An isoleucine flanked by two lysines, an oily side chain between positive charges, marks this site on a cupin domain-containing protein from Flavobacteriales. The binder is a nanobody, numbered sequentially along its chain. All structures and outcomes here come from computer prediction, and none is measured.

Target sequence: MKVKKNPKTQLLSEGKVFKNLKMMAEANTIGPKHLSVEESVLVILKGKAVLKINDKEYALEVGETKIIPGGIEHYLEIIEDTEAIHIMPVDNKIKILIE

Starting nanobody: QVQLQESGGGLVAAGGSLRLSCAASGNIRSFNAMGWYRQAPGKERELVASIFYDGSTNYADSVKGRFTISRDNAKNTVYLAMASLKPEDTAVYYCAAAEYLPPYYYDDFERSIDYWGQGTQVTVSS

Predicted structure:
Amino acid sequence: MKVKKNPKTQLLSEGKVFKNLKMMAEANTIGPKHLSVEESVLVILKGKAVLKINDKEYALEVGETKIIPGGIEHYLEIIEDTEAIHIMPVDNKIKILIE
Amino acid sequence: QVQLQESGGGLVAAGGSLRLSCAASGNIRSFNAMGWYRQAPGKERELVASIFYDGSTNYADSVKGRFTISRDNAKNTVYLAMASLKPEDTAVYYCAAAEYLPPYYYDDFERSIDYWGQGTQVTVSS
């Protein structure tokens, strides 16, 4: 049984166009369903997760990258303790979907 | 298209209480943050209290222990319970709401505000 828990995020660097965030999440947790205004790139540094978009699942492992479309609801299911880089436009925003 | 409507303001004696409400209408399902600002004559608008989707709250030091913010997510409504009111609490109180939040500035309400209400007058007589 997986526990709902928000990933921890930390700003790593910021340029004029892009910002880079470190994402850290614990094994056996499910992140909140959410969307962002702009598309972003998720790069897995450590661990294993599953990206859930609508009725599709995408396994994410070390070294894999994923384009996450803007405006599309999604969530992560964390299989192993995961660390990732999340690259996005500097003005990007998120909306957590309240149940 | 989204409208925020405040209610519950008025004239009250020092030491009294008021409860402000702010209801959202229009084409929006939820806000990740809502809050209250106030502006007294000759002063800049200041944050009074904010509340986020996860229930976390922030208060201005001047109102801690006297004011309580709460929200009803199903109705997209935020409330401000004001107790032990003082003449310096006299101001126009504005509802504010944010649909989205910065990805790593979860508590940065001010920079995230998308919508403002029209304001409701609170007057505290001595």

That isoleucine is the target's Ile94, between Lys93 and Lys95. The nanobody approaches with its three binding loops, CDR1, CDR2 and CDR3. Each candidate is made from the running best and compared with it, and substitutions are always in the nanobody.

Problem: What does leucine in place of Tyr104, in CDR3, do?

Solution: The candidate ranks about the same and is not kept. Tyrosine lies against the target's Leu11 and Leu21, while leucine meets Thr9, Gln10 and Leu11. The aromatic ring appears dispensable.

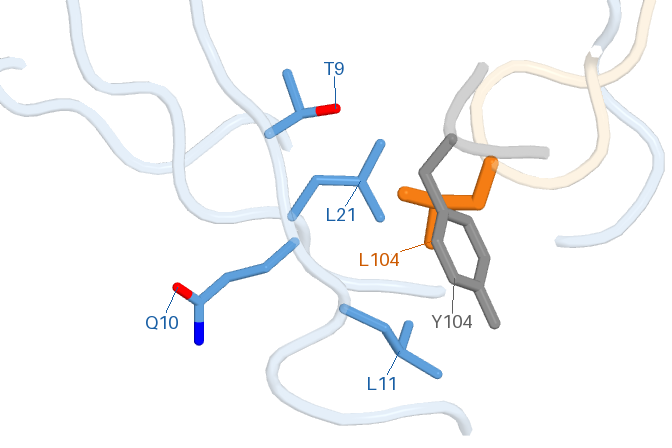
Leucine (orange) in place of Tyr104 (gray), with target Thr9, Gln10, Leu11 and Leu21 in blue. Dashes in these pictures mark polar contacts in a single prediction; a bond that most other predictions lack is treated as absent in the text.

Problem: What follows from glutamate in place of Ser30 in CDR1, with glutamine in place of Tyr100 and isoleucine in place of Pro103 in CDR3?

Solution: The modelled interface deteriorates sharply, and the nanobody cannot be placed reliably. Ser30 only grazes the target, but Tyr100 covers its Val37 and Lys93 through Lys95, and Pro103 meets its Lys19, Met88, Asn92 and Ile94. Disturbing these broad contacts may be the cost, though no single substitution can be blamed.

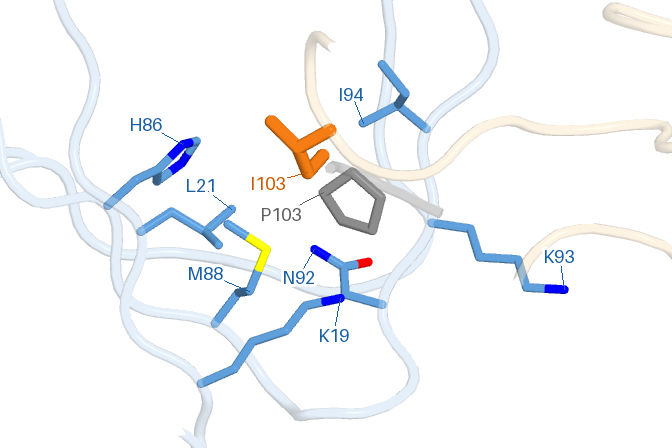
Isoleucine in place of Pro103, near target Lys19, Met88, Asn92 and Ile94.

Problem: How does leucine in place of Phe31, in CDR1, fare?

Solution: The ranking hardly moves, and the starting design stays. Either side chain only brushes the target's Ile98, so little seems at stake, although the nanobody's Tyr104 gains contact with target Lys19.

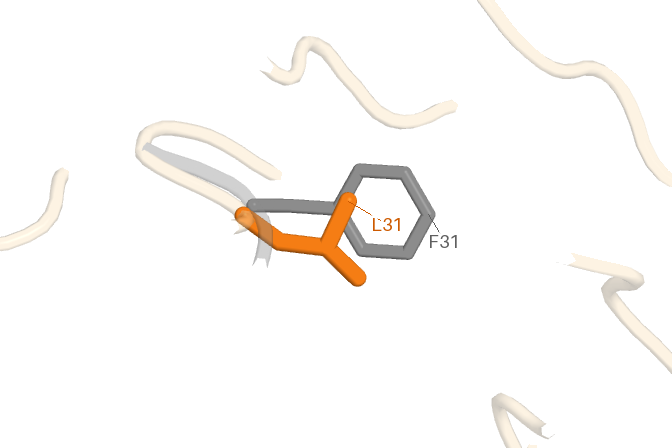
Leucine in place of Phe31, with no target residue close enough to draw.

Problem: What about aspartate in place of Asn32, in CDR1?

Solution: This is expected to be a much weaker binder, with no dependable placement. Asn32 rests against the target's Lys95 and Ile96 and hydrogen-bonds to the Ile96 backbone. Aspartate has nearly the same shape, but it is charged and its side chain cannot donate a hydrogen bond, which may explain the loss.

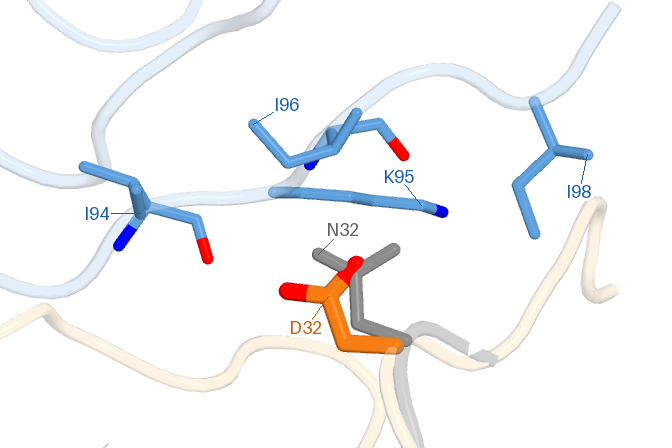
Aspartate in place of Asn32, laid onto the earlier pose beside target Lys95 and Ile96.

Problem: What comes of asparagine in place of Pro102, in CDR3?

Solution: The modelled interface improves, and this candidate becomes the running best. Proline skims the target's Ile94, and asparagine skims its Lys19. The gains lie elsewhere: the nanobody's Pro103 now meets target Lys93, and its Asp114 forms a salt bridge with that lysine. Removing a rigid proline may let the loop settle differently.

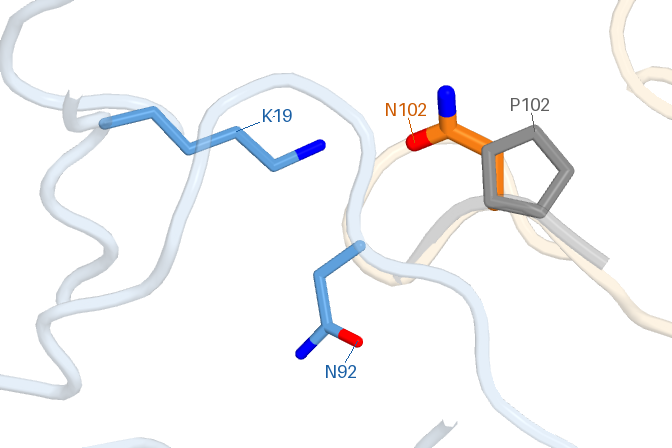
Asparagine in place of Pro102, near target Lys19 and Asn92.

Problem: How does the nanobody respond to tryptophan in place of Asn32, phenylalanine in place of Tyr53 in CDR2, and aspartate in place of Pro103?

Solution: It ranks worse, and its pose shifts. Trp32 still touches the target's Ile96 but loses the backbone hydrogen bond, and Phe53 lacks the hydroxyl that bonds to target Asn6. Asp103 gains a salt bridge to target Lys19 but gives up proline's contacts, including Met88 and Ile94. Together, the losses seem to outweigh the new charge pair.

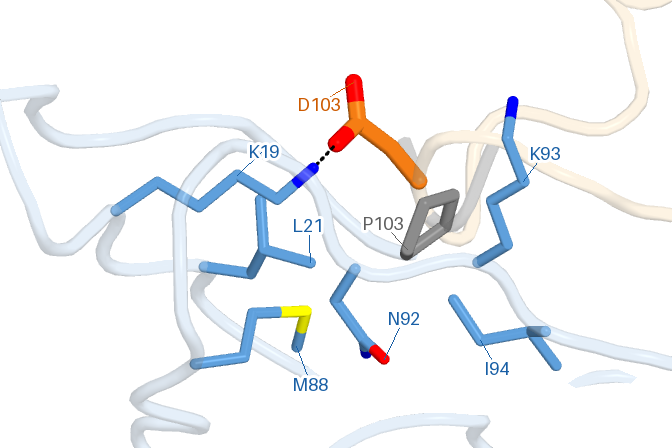
Aspartate in place of Pro103, near target Lys19, Met88 and Ile94.

Problem: What is the effect of phenylalanine in place of Tyr100?

Solution: Predicted binding is essentially unchanged, so tyrosine stays. Both rings lie against the target's Val37, Lys93, Ile94 and Lys95, which suggests that the hydroxyl adds little.

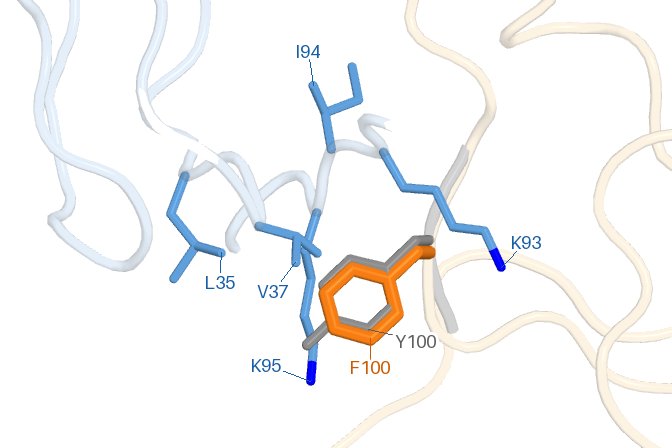
Phenylalanine in place of Tyr100, near target Val37 and Lys93 through Lys95.

Problem: What if aspartate in place of Asn32 joins phenylalanine in place of Tyr100 and leucine in place of Tyr104?

Solution: The candidate ranks far worse and finds no trustworthy pose. The two CDR3 substitutions are each neutral in earlier candidates, whereas Asp32 is damaging alone. Losing Asn32's bond to the target backbone is the likeliest cause.

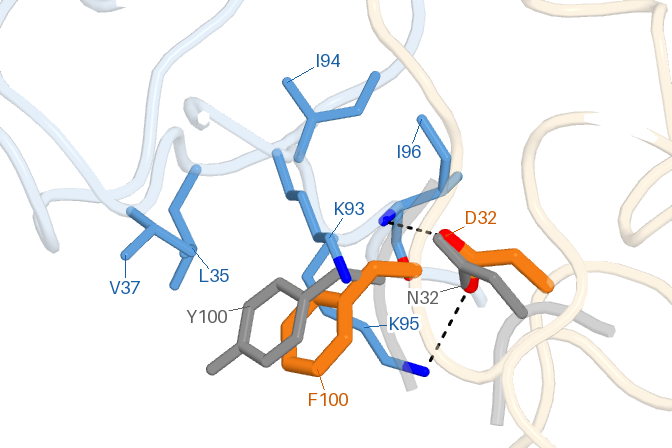
Phenylalanine in place of Tyr100 and aspartate in place of Asn32, near target Val37 and Lys93 through Ile96.

Problem: Within CDR3, what results from asparagine in place of Glu99, valine in place of Leu101 and leucine in place of Pro103?

Solution: A much weaker binder is expected, and its position is uncertain. Asparagine cannot keep Glu99's salt bridge to the target's Lys95. Leu101 bonds backbone to backbone with target Ile94, a pairing that branched valine or the loss of nearby Pro103 might disturb. These effects cannot be separated.

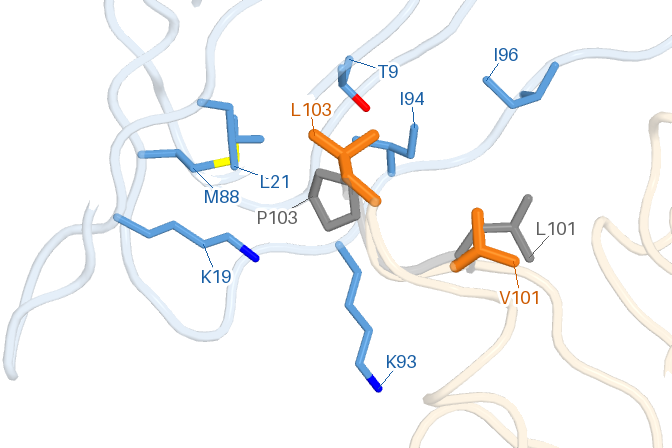
Leucine in place of Pro103 and valine in place of Leu101, near target Lys19, Met88, Ile94 and Ile96.

Problem: And arginine in place of Glu99, valine in place of Pro103 and phenylalanine in place of Tyr104?

Solution: The modelled interface deteriorates severely, leaving no credible arrangement. Arginine puts a positive charge where glutamate pairs with the target's Lys95. Repulsion is plausible, but Pro103's fit against target Ile94 and Tyr104's against target Leu11 are altered too.

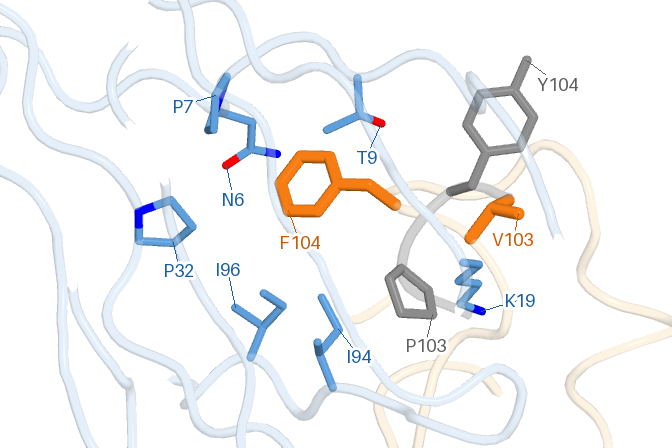
Phenylalanine in place of Tyr104 and valine in place of Pro103, laid onto the earlier pose near target Thr9, Lys19 and Ile94.

Problem: How does valine in place of Asn32 compare?

Solution: It ranks far worse, with no convincing pose. Valine is small and uncharged, yet its side chain cannot hydrogen-bond to the target's Ile96 backbone. With the aspartate result, this points to a need for asparagine's amide.

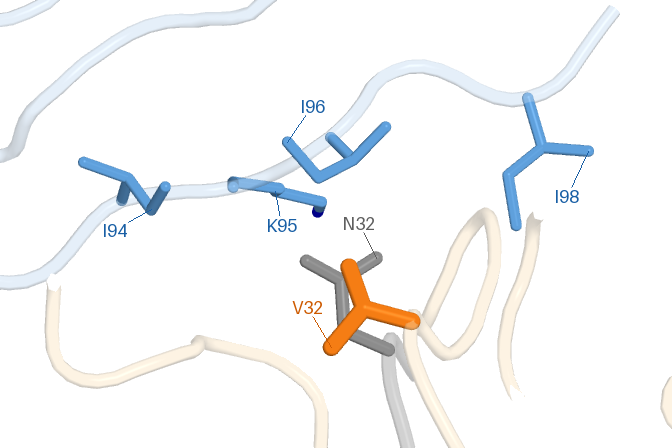
Valine in place of Asn32, near target Lys95 and Ile96.

Problem: What happens with methionine in place of Tyr53, glycine in place of Tyr100 and arginine in place of Tyr104?

Solution: Predicted binding is much weaker, and the placement is unreliable. Methionine cannot reproduce Tyr53's bond to the target's Asn6, glycine removes the ring covering its Val37 and Ile94, and arginine brings charge toward its Leu11 and Leu21. Any of these could contribute.

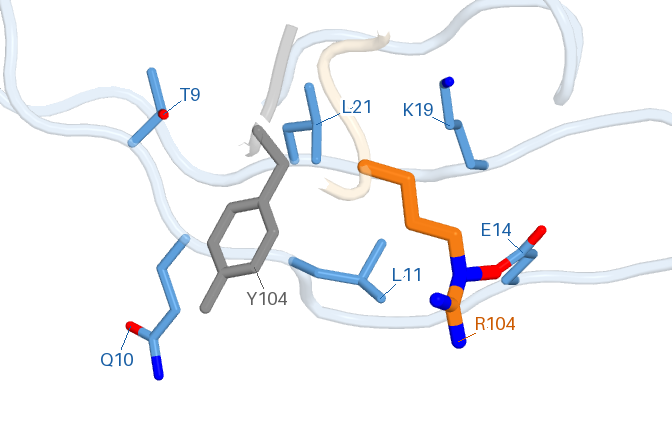
Arginine in place of Tyr104, near target Leu11, Glu14, Lys19 and Leu21.

Problem: What does leucine in place of Phe109, in CDR3, change?

Solution: The candidate ranks worse. Neither residue makes lasting contact with the target, but the nanobody's Pro103 trades target Asn92 and Lys93 for Leu21. Phe109 may help shape the loop, although its contacts offer no direct explanation.

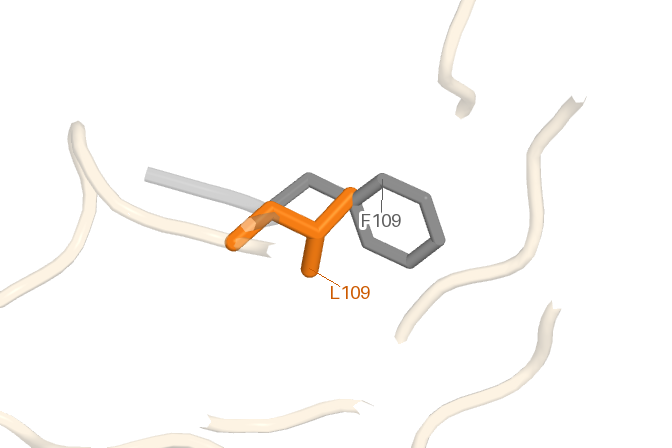
Leucine in place of Phe109, with no target residue close enough to draw.

Problem: What comes of phenylalanine in place of Tyr100, glycine in place of Tyr104 and valine in place of Ile113, all in CDR3?

Solution: This is expected to be a much stronger binder, and all three substitutions enter the running best. Phe100 keeps tyrosine's contacts, Gly104 only brushes the target's Leu11 and Leu21, and Val113 has no persistent target contact. Nearby, the nanobody's Asn102 and Pro103 backbone gain hydrogen bonds to target Lys19, and its Tyr105 reaches target Leu11, though Pro103 leaves Asn92. Glycine may free the loop to make these contacts, but no candidate separates its effect from valine's.

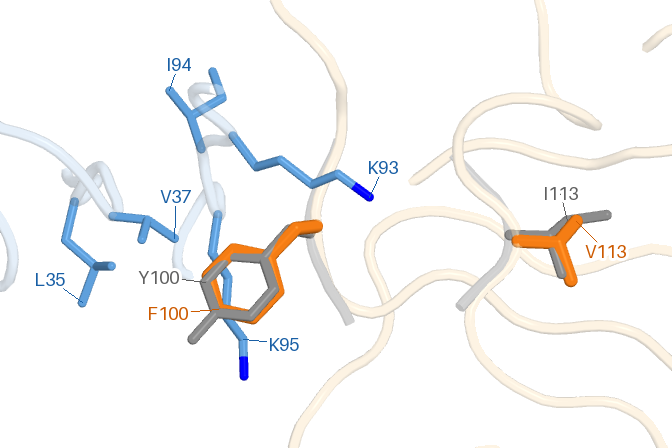
Phenylalanine in place of Tyr100 and valine in place of Ile113, with target Val37 and Lys93 through Lys95.

Problem: What about leucine in place of Arg29 and glutamate in place of Phe31 in CDR1, with tyrosine in place of Phe100?

Solution: The modelled interface holds level, and the running best stands. Leu29 comes just within reach of the target's Lys95, which arginine does not steadily touch, and Glu31 grazes its Ile98 as phenylalanine does. The two rings at position 100 again make the same contacts.

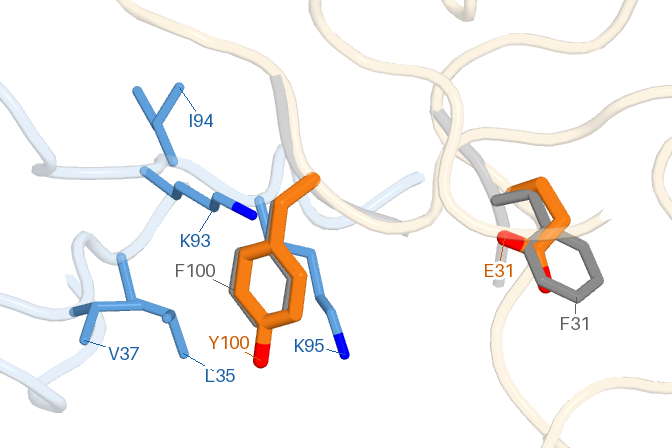
Tyrosine in place of Phe100 and glutamate in place of Phe31, with target Val37 and Lys93 through Lys95.

Problem: How do tryptophan in place of Asn32, aspartate in place of Phe100 and valine in place of Leu101 fare together?

Solution: They rank far worse, and no pose can be trusted. Asn32's amide is gone, valine alters the residue paired with the target's Ile94 backbone, and aspartate replaces a ring beside its Val37 and Ile94. Nearby target lysines might welcome an acid, but any such benefit fails to rescue this combination.

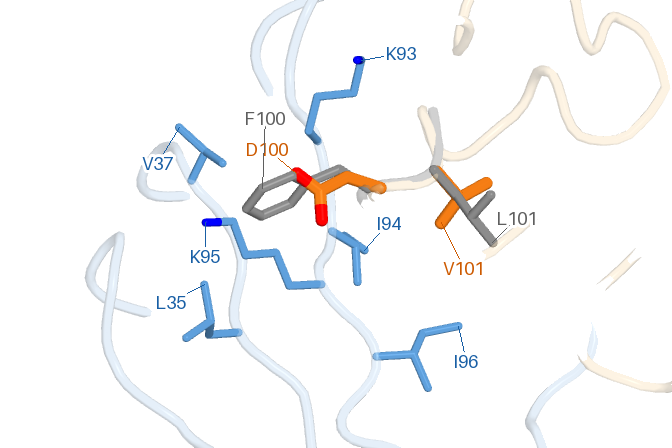
Aspartate in place of Phe100 and valine in place of Leu101, near target Val37 and Lys93 through Ile96.

Problem: What does tyrosine in place of Asn32 do?

Solution: The modelled interface deteriorates greatly. Asparagine's contacts with the target's Lys95 and Ile96 vanish, and tyrosine forms no stable replacement. The nanobody's Tyr106 also leaves target Ile94 for Thr9, while its Leu101 settles against Ile94. The bulky ring apparently cannot stand in for the small amide.

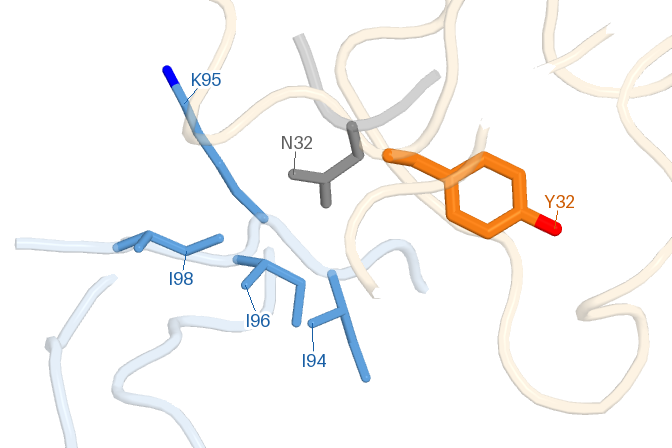
Tyrosine in place of Asn32, near target Lys95 and Ile96.

Problem: What is the effect of leucine in place of Pro103?

Solution: A weaker binder is expected. Leucine keeps the backbone hydrogen bond to the target's Lys19 and the contact with Ile94, but loses Met88 and Lys93. The nanobody's Phe100 gains target Leu35, while its Tyr106 loses Ile94. Proline's compact, rigid ring probably fits this spot better.

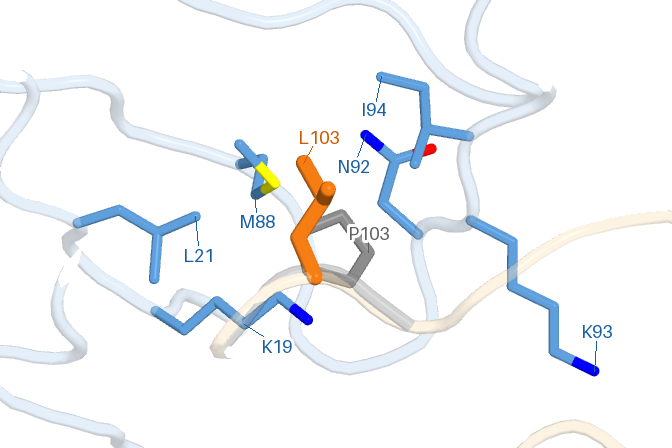
Leucine in place of Pro103, near target Lys19, Met88, Lys93 and Ile94.

The best design overall carries phenylalanine in place of Tyr100, asparagine in place of Pro102, glycine in place of Tyr104 and valine in place of Ile113. It ranks far better than the start, and its predicted interface is moderately confident.

Final nanobody: QVQLQESGGGLVAAGGSLRLSCAASGNIRSFNAMGWYRQAPGKERELVASIFYDGSTNYADSVKGRFTISRDNAKNTVYLAMASLKPEDTAVYYCAAAEFLNPGYYDDFERSVDYWGQGTQVTVSS

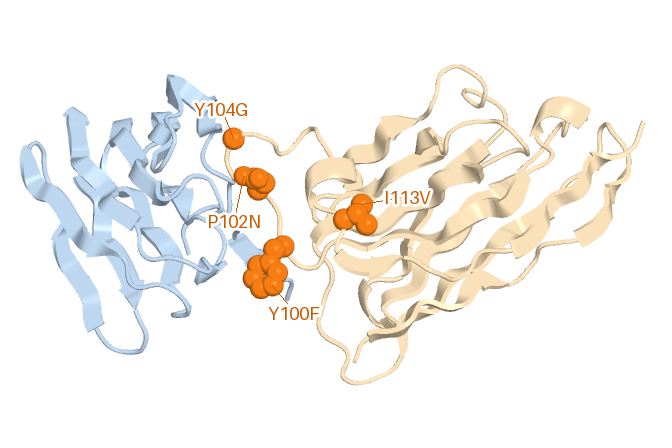
The final complex, with the target pale blue, the nanobody pale orange and the substituted side chains as orange spheres.

The predictions favor a binder that grips the target from Lys93 to Ile96. On the nanobody, that means asparagine at 32 to bond with the Ile96 backbone, phenylalanine or tyrosine at 100 over Val37 and Ile94, and proline at 103 against Met88 and Ile94. The modelled interface also uses Leu101's backbone and Tyr106's ring at target Ile94, the acids Glu99 and Asp114 opposite target Lys95 and Lys93, and Tyr53's bond to target Asn6, though none of these is tested alone.

The predictions also favor asparagine at 102 and, in combination with Val113, glycine at 104. That loop bonds to the target's Lys19 and sets Tyr105 against its Leu11 and Glu14. Position 31 appears tolerant. They argue against replacing Asn32, Pro103 or the loop's Phe109 and, less certainly, against removing the ring at 100 or the negative charge at 99.